Designing an antibody against pyrroloquinoline quinone biosynthesis protein D

The target is pyrroloquinoline quinone biosynthesis protein D from Micromonospora, or possibly one domain of it: MTPDTVPSLKLDTRWRSFRGKVFIARGDQAFELSEVAAFVYKRIDGNRSIRQIGEELAGEYDIPVDEAVSDIVELLTDLASAGVIDVKSA

The starting antibody Fv, numbered sequentially along each chain, is: VH: EVQLVESGGGLVQPGGSLRLSCAASGFTISDYDIHWVRQAPGKGLEWVASIYQSDGSTSYADSVKGRFTISADTSKNTAYLQMNSLRAEDTAVYYCAREQSATGYIDEFYNGFAYWGQGTLVTVSS VL: DIQMTQSPSSLSASVGDRVTITCRASQSIDYELAWYQQKPGKAPKLLIYSATKLESGVPSRFSGSRSGTDFTLTISSLQPEDFATYYCQQSYGDSTFGQGTKVEIK

Predicted starting complex, target first:
């Protein structure tokens, strides 16, 4: 998984946003994403790369782009392992 | 084809009860969040209640909390709004509505109610 | 509760005019804002979702934008069928609507 990776949501995943959090249901699993993780999740559209999402995150939270990209890679690794998103090899 | 059809409106006295139905066709109601929105005569839109299918939770506007209950019956593909302790200010056209997203196709950042019923009128007067 | 302050409450315009309607949220709501058109006796019709995205079948003269907590619906060239009432709606928390803007013929 690299900054050029383009993530997408899994088809059988349902979610809603509420007060900056995202609540995800997939099968019998449930996940709650905090505000920052939810910001990233809402930008997973099959078109934006991790770098592009990182630039948006960095701008919104006034943090370095390198740090934002690193945080996104860590988050998306966890979500992919939980079967919530699809990532293609970069 | 996606359709929502409200029914059960009518004239009721203050303090009375009424149950509204929202019959869904073209989709499975348990796959989507369902919302009730009302509009008093000559007034704007007011959100009333929602049922969220991800966890079965419900939410209510402060104006109806404790008096109204939203529910859904998957076997009948129908949502309900049970209205108790009705007041004159509850007089409105009541709409049910659903979000745009079809299961499995569009799941980026959709908000907004793409599908609405025709509405059912509730009149609360003595 | 998240309040949506919509302005103006009404406006008069001529066919061909550029019309703008604004909503301000009482707190950050990200892009969780929708715009609706409603004609008398009809259910609302979704125009714009996610603050900036055009709903299928809606004419391209409609557009939405966000600047912080300020959201704008623009009709680039008003048509006869656009005389209606417009509402914004936030869905960041429990949903709330703006008060509405009635667009009337001048």
């Amino acid at each position: 998984m690299t900054p050029d990776t383009v993530p997408s949501l899994k088809l059988d995943t349902r979610w809603r946003s509420f007060r900056g959090k995202v609540f995800i249901a997939r099968g019998d699993q449930a996940f709650e994403l905090s505000e920052v993780a939810a910001f990233v999740y809402k930008r997973i559209d099959g078109n934006r790369s991790i770098r592009q999402i990182g630039e948006e995150l960095a701008g919104e939270y006034d943090i370095p782009v390198d740090e934002a990209v690193s945080d996104i890679v860590e988050l998306l690794t966890d979500l992919a392992s939980a079967g919530v998103i699809d990532v293609k090899s970069a | 084809e996606v359709q929502l059809v409200e029914s059960g409106g009518g004239l009721v006295q203050p303090g009375g009860s009424l149950r509204l139905s929202c019959a869904a066709s073209g989709f499975t109601i348990s796959d989507y969040d369902i919302h009730w929105v009302r509009q008093a005569p000559g007034k704007g839109l007011e959100w009333v209640a929602s049922i969220y299918q991800s966890d079965g939770s419900t939410s209510y506007a402060d104006s109806v909390k404790g008096r109204f209950t939203i529910s859904a019956d998957t076997s009948k593909n129908t949502a309900y709004l049970q209205m108790n302790s009705l007041r004159a200010e509850d007089t409105a056209v009541y709409y049910c509505a659903r979000e745009q997203s079809a299961t499995g196709y569009i799941d980026e950042f959709y908000n907004g109610f793409a599908y609405w019923g025709q509405g059912t009128l509730v009149t609360v007067s003595s | 509760d998240i309040q949506m302050t919509q302005s103006p409450s009404s406006l008069s315009a001529s066919v061909g005019d550029r019309v703008t309607i604004t909503c301000r949220a009482s707190q950050s709501i990200d892009y969780e804002l929708a715009w609706y058109q409603q004609k008398p006796g009809k259910a609302p019709k979704l125009l714009i979702y996610s603050a900036t995205k055009l709903e299928s079948g809606v004419p391209s003269r409609f557009s939405g934008s966000r600047s912080g907590t300020d959201f704008t619906l623009t009709i680039s060239s008003l048509q006869p069928e656009d005389f209606a009432t417009y509402y914004c709606q936030q869905s960041y928390g429990d949903s709330t609507f703006g008060q509405g803007t009635k667009v009337e013929i001048k």

All structures and outcomes here are computed predictions, untested by experiment.

What does VH D31N + VL G93D do to the starting design? It is predicted to boost binding and becomes the running best. VH residue 31, in CDR-H1, gives up a salt bridge with the target's Arg14. In CDR-L3, however, VL Asp93 forms one with the target's Arg19, which glycine only brushed. Elsewhere, VL Lys53 pairs with the target's Asp45, and VH Asp107 gains a backbone hydrogen bond with its Leu9.

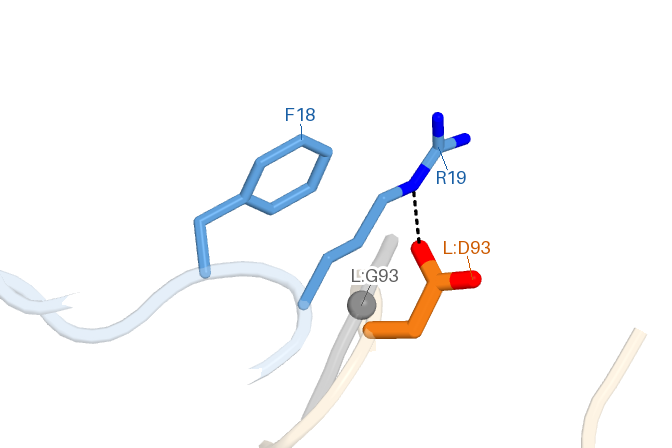
VL G93D beside the target's Phe18 and Arg19, with the old side chain gray, the new one orange and target residues blue. Only one of the repeated predictions is pictured each time, with dashes for its possible hydrogen bonds; some don't hold up in repeat predictions, and the text doesn't count them.

How does VH Y110F + VL D94Y fare? It scores far below the running best. VH Tyr110, in CDR-H3, lightly touched the target's Trp15, and VL Asp94, in CDR-L3, its Phe18. The variant cannot be placed reliably, and those faint contacts do not explain why.

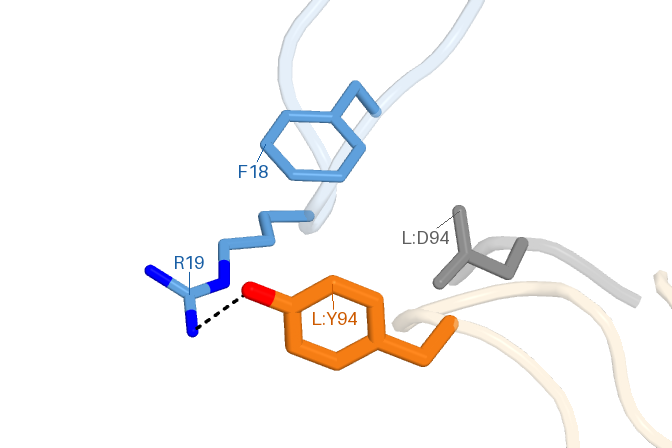
VL D94Y with the target's Phe18 and Arg19.

Does VH N31D + T103D make a difference? The score is about level, and neither change is kept. The restored VH Asp31 hydrogen-bonds to the target's Arg14 through its own backbone, while VH residue 103, in CDR-H3, still has no lasting contact. Since reversing D31N appears to cost nothing, the earlier gain probably comes from VL Asp93.

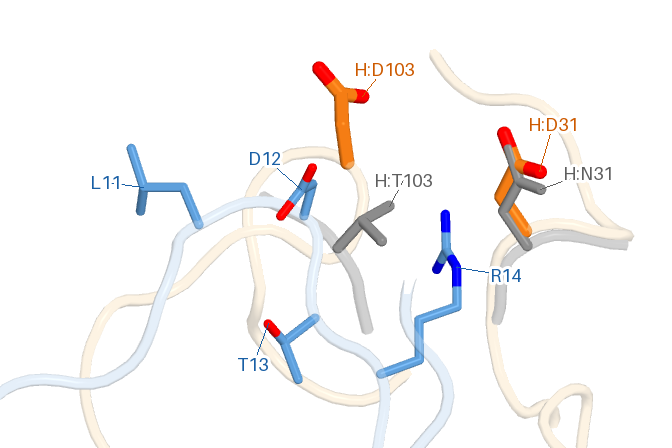
VH N31D + T103D with target residues Leu11 to Arg14.

What about VH S57D + VL Y92K? Computed binding goes down sharply. VH Ser57, in CDR-H2, hydrogen-bonded to the target's Arg16. VL Tyr92, in CDR-L3, lay against the target's Arg19 and Gly20 and hydrogen-bonded to their backbone. No dependable pose emerges; a lysine beside arginine may be repelled, though either change could be responsible.

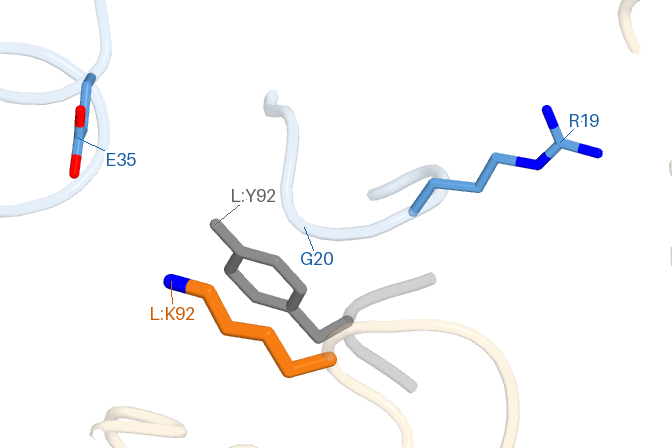
VL Y92K with the target's Arg19, Gly20 and Glu35.

What happens when VL D30Q + E32T neutralizes two acids in CDR-L1? The variant ranks far lower. VL Asp30 formed salt bridges with Lys42 and Arg43 on a target helix, while VL Glu32 paired with the same lysine and hydrogen-bonded to the target's Ser17. The new pose is uncertain, but this basic patch plausibly needs negative partners.

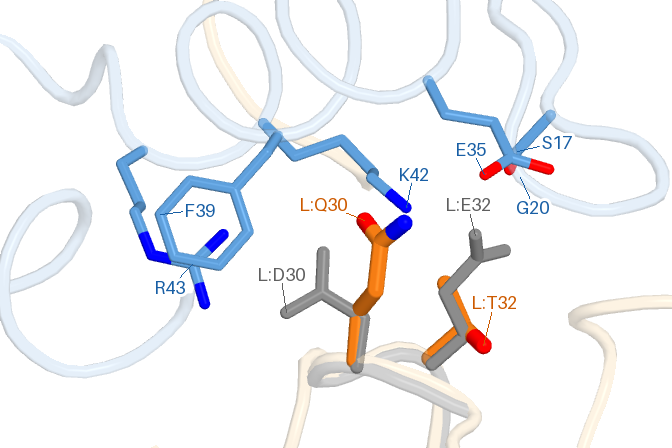
VL D30Q + E32T laid onto the earlier pose, near the target's Ser17, Lys42 and Arg43.

How does VH G104S + VL E32N compare? It is far inferior by the score, with no reliable placement. VH Gly104, in CDR-H3, only grazed the target's Leu11. Asparagine at VL 32 is shorter than glutamate and uncharged, so losing the salt bridge to the target's Lys42 is a likely cause, though untested alone.

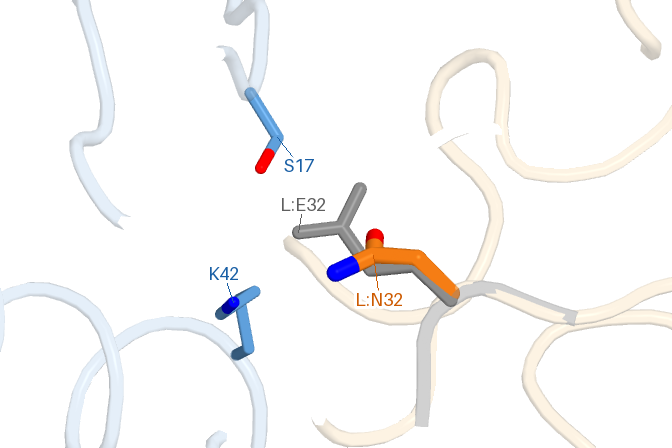
VL E32N laid onto the earlier pose, with the target's Ser17 and Lys42.

Where does VH T103D + E108L land? It scores far below the running best, and its pose is unresolved. VH Glu108, in CDR-H3, rested against the target's Asp45, so removing a like charge might seem helpful. Yet T103D appeared harmless earlier, which points to E108L as the problem, for reasons the contacts do not reveal.

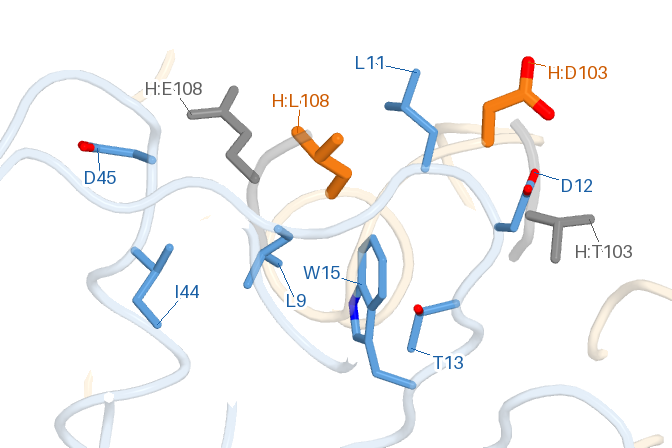
VH T103D + E108L laid onto the earlier pose, with target residues including Leu11, Trp15 and Asp45.

What comes of VH A114L + VL Y31I? Computed binding goes up greatly, making this the running best. In CDR-L1, VL Tyr31 leaned on the target's Arg43, whereas isoleucine meets Lys42, perhaps fitting against the lysine's hydrocarbon stem. VL Lys53 also settles against the target's Asp45. VH residue 114, in CDR-H3, has no steady contact before or after, but could act indirectly, so the credit stays shared.

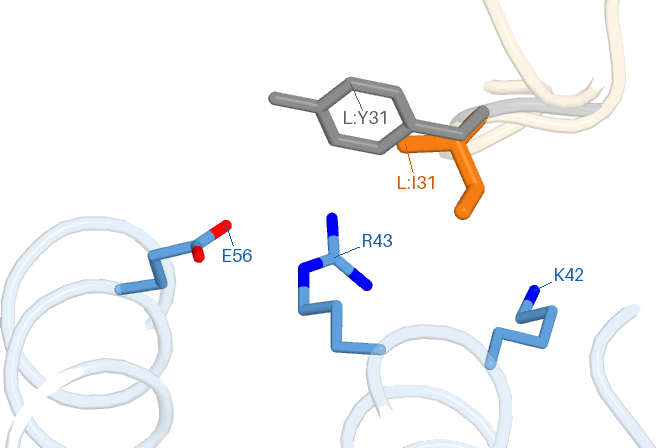
VL Y31I with the target's Lys42, Arg43 and Glu56.

What is the effect of VH D55K + VL K53F? The pair is predicted to diminish binding severely, and yields no trustworthy pose. Phenylalanine cannot replace the salt bridge from VL Lys53, in CDR-L2, to the target's Asp45. Meanwhile, VH residue 55, in CDR-H2, turns positive near the target's Arg16. Either mismatch could matter.

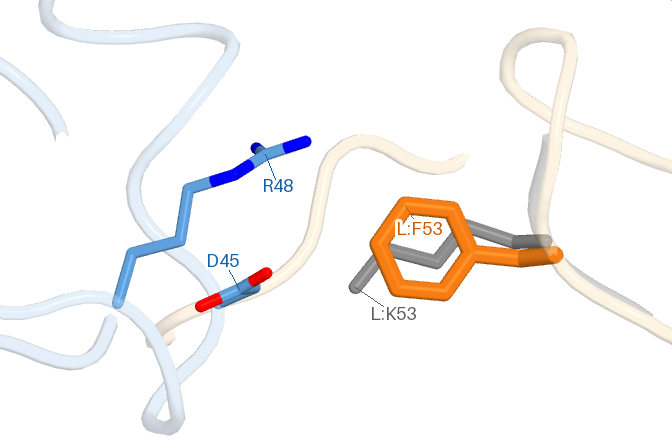
VL K53F laid onto the earlier pose, with the target's Asp45 and Arg48.

How does VH Y52N + VL D93L perform? It ranks lower than the running best. VH Asn52, in CDR-H2, contacts the target's Arg16 as tyrosine did, but VH Ser57 loses its hydrogen bond to that arginine. VL Leu93 nestles against the target's Phe18 and Arg19 without a salt bridge, suggesting that nonpolar contact is a poor substitute for charge here.

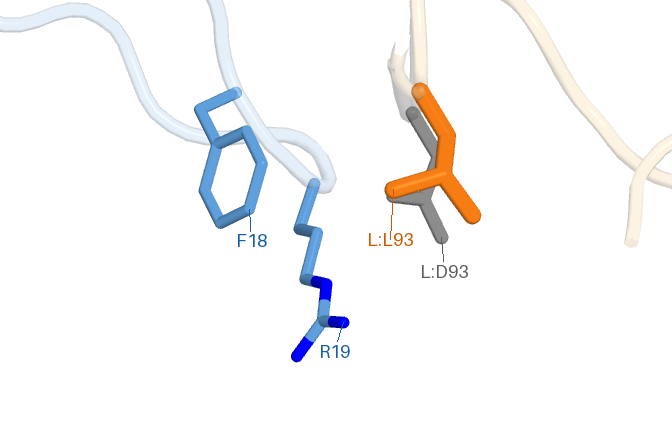
VL D93L with the target's Phe18 and Arg19.

And VH S101T + VL D93Y? This variant is inferior by the score. VH residue 101, in CDR-H3, loses its light touch on the target's Trp15. VL Tyr93 lies against the target's Arg19 but cannot form a salt bridge, and the contacts of VL Tyr92 shift. A new salt bridge from VH Asp55 to the target's Arg16 apparently fails to compensate.

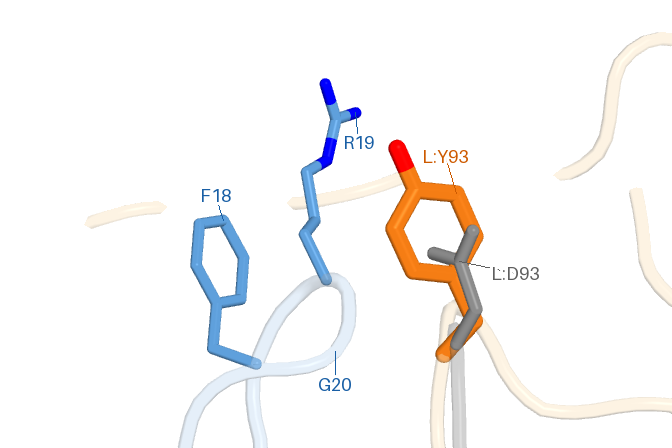
VL D93Y with the target's Phe18, Arg19 and Gly20.

What follows from VH S101V + Y110L, both in CDR-H3? Computed binding goes down steeply. VH Val101 drifts from the target's Trp15, as threonine did. VH Tyr110 rested against that tryptophan in the running best, whereas leucine makes a backbone hydrogen bond to it instead. The indole ring may favor tyrosine's broad face and a small, unbranched serine nearby.

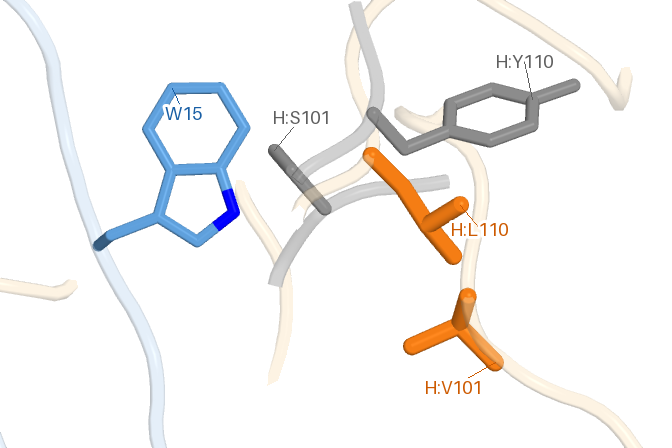
VH S101V + Y110L with the target's Trp15.

How is VH I106L + VL D30F scored? It falls far below the running best and cannot be positioned with confidence. VH Ile106, in CDR-H3, only skimmed the target's Leu11, and its replacement is conservative. Suspicion therefore falls on losing VL Asp30, the partner of the target's Lys42 and Arg43.

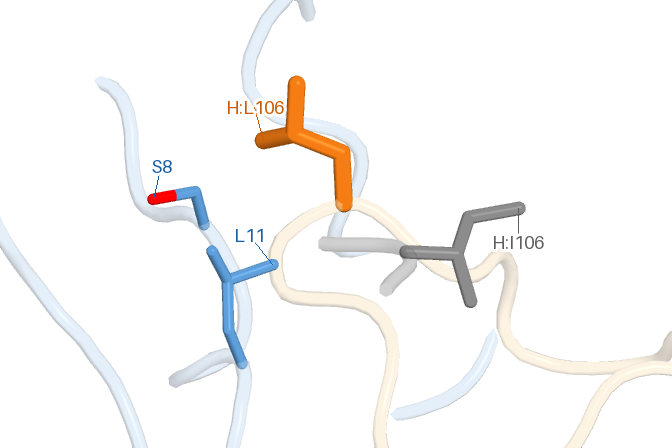
VH I106L laid onto the earlier pose, with the target's Ser8 and Leu11.

What if VH E108F + VL E32Y turns two glutamates into aromatic residues? The variant ranks far lower, without a settled pose. The originals met the target's Asp45 and its Ser17 and Lys42, respectively. Every replacement of either glutamate has accompanied a large drop, consistent with a need for their charge, although none was tried alone.

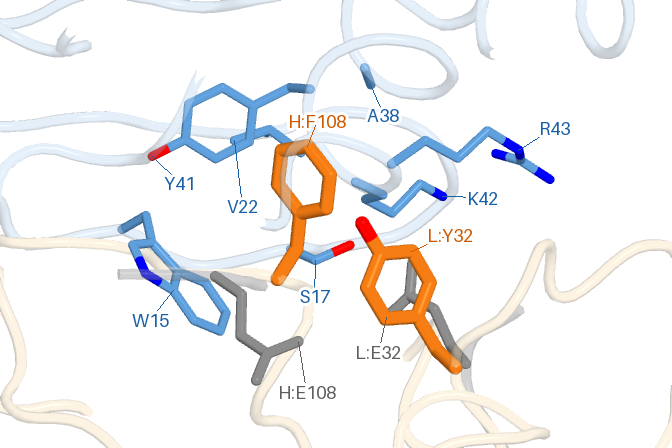
VH E108F + VL E32Y laid onto the earlier pose, with target residues including Trp15, Ser17 and Lys42.

What does VL Y92E + D93K do to CDR-L3? It is predicted to diminish binding greatly. VL Glu92 finds a salt bridge with the target's Lys42 but abandons tyrosine's hold on Arg19 and Gly20. VL Lys93 makes no stable contact, plausibly because the target's Arg19 repels it.

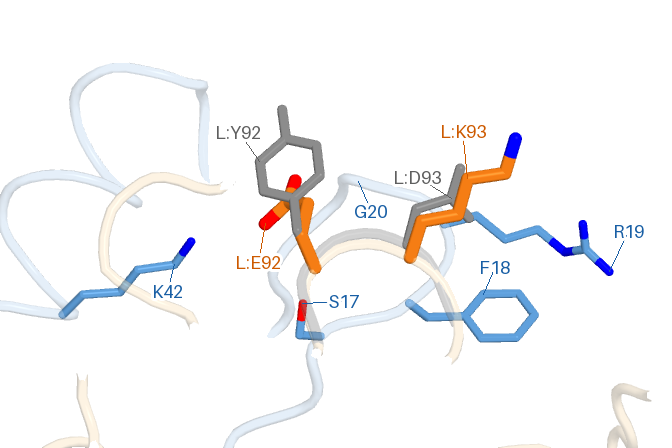
VL Y92E + D93K with target residues Ser17 to Gly20 and Lys42.

How does VH S54D + E99D turn out? It scores above the running best and takes its place. In CDR-H2, VH Ser54 merely brushed the target's Arg16, but aspartate forms a salt bridge with it, and neighboring VH Asp55 joins in. That charge pairing is the likelier explanation, although VH residue 99, in CDR-H3, could contribute despite having no steady target contact.

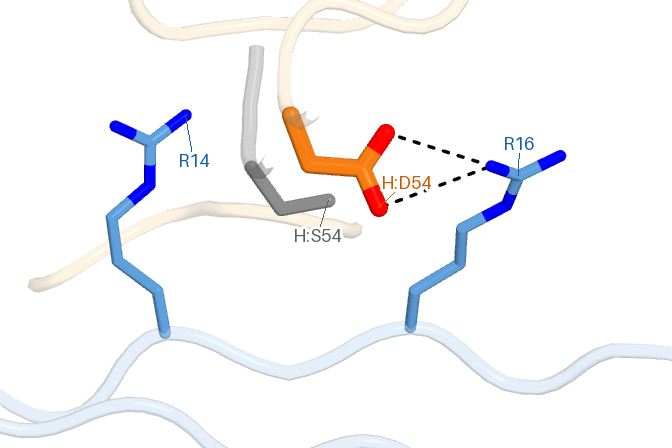
VH S54D with the target's Arg14 and Arg16.

This variant is the overall best, ranking far higher than the start with a confidently predicted interface. It carries VH D31N + S54D + E99D + A114L and VL Y31I + G93D: VH: EVQLVESGGGLVQPGGSLRLSCAASGFTISNYDIHWVRQAPGKGLEWVASIYQDDGSTSYADSVKGRFTISADTSKNTAYLQMNSLRAEDTAVYYCARDQSATGYIDEFYNGFLYWGQGTLVTVSS VL: DIQMTQSPSSLSASVGDRVTITCRASQSIDIELAWYQQKPGKAPKLLIYSATKLESGVPSRFSGSRSGTDFTLTISSLQPEDFATYYCQQSYDDSTFGQGTKVEIK

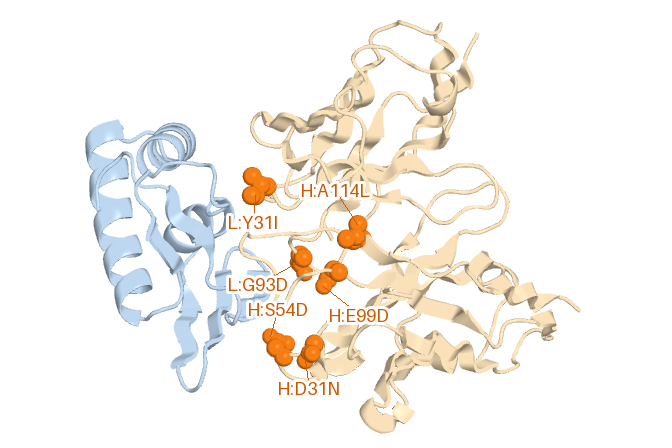
The final complex, with the target pale blue, the binder pale orange and side chains that differ from the start as orange spheres.

What, then, does this target want? The predictions chiefly favor acids facing its basic residues: VL Asp30 and Glu32 at Lys42 and Arg43, VL Asp93 at Arg19, and VH Asp54 and Asp55 at Arg16. The target's acidic Asp45 is matched by VL Lys53.

Among uncharged side chains, they favor VL Tyr92 along the target's Arg19 and Gly20, and VL Ile31 against its Lys42, with VH Leu114 alongside as an untested partner in that gain. Near the target's Trp15 they favor keeping CDR-H3's small VH Ser101 and aromatic VH Tyr110, while VH Phe109 spans the target's Trp15, Ser17 and Lys42.

They disfavor lysines beside the target's arginines, neutral replacements for salt-bridging residues, and hydrophobic replacements for VH Glu108, despite its acidic neighbor. Because the changes came in pairs, these preferences for individual positions remain inferences.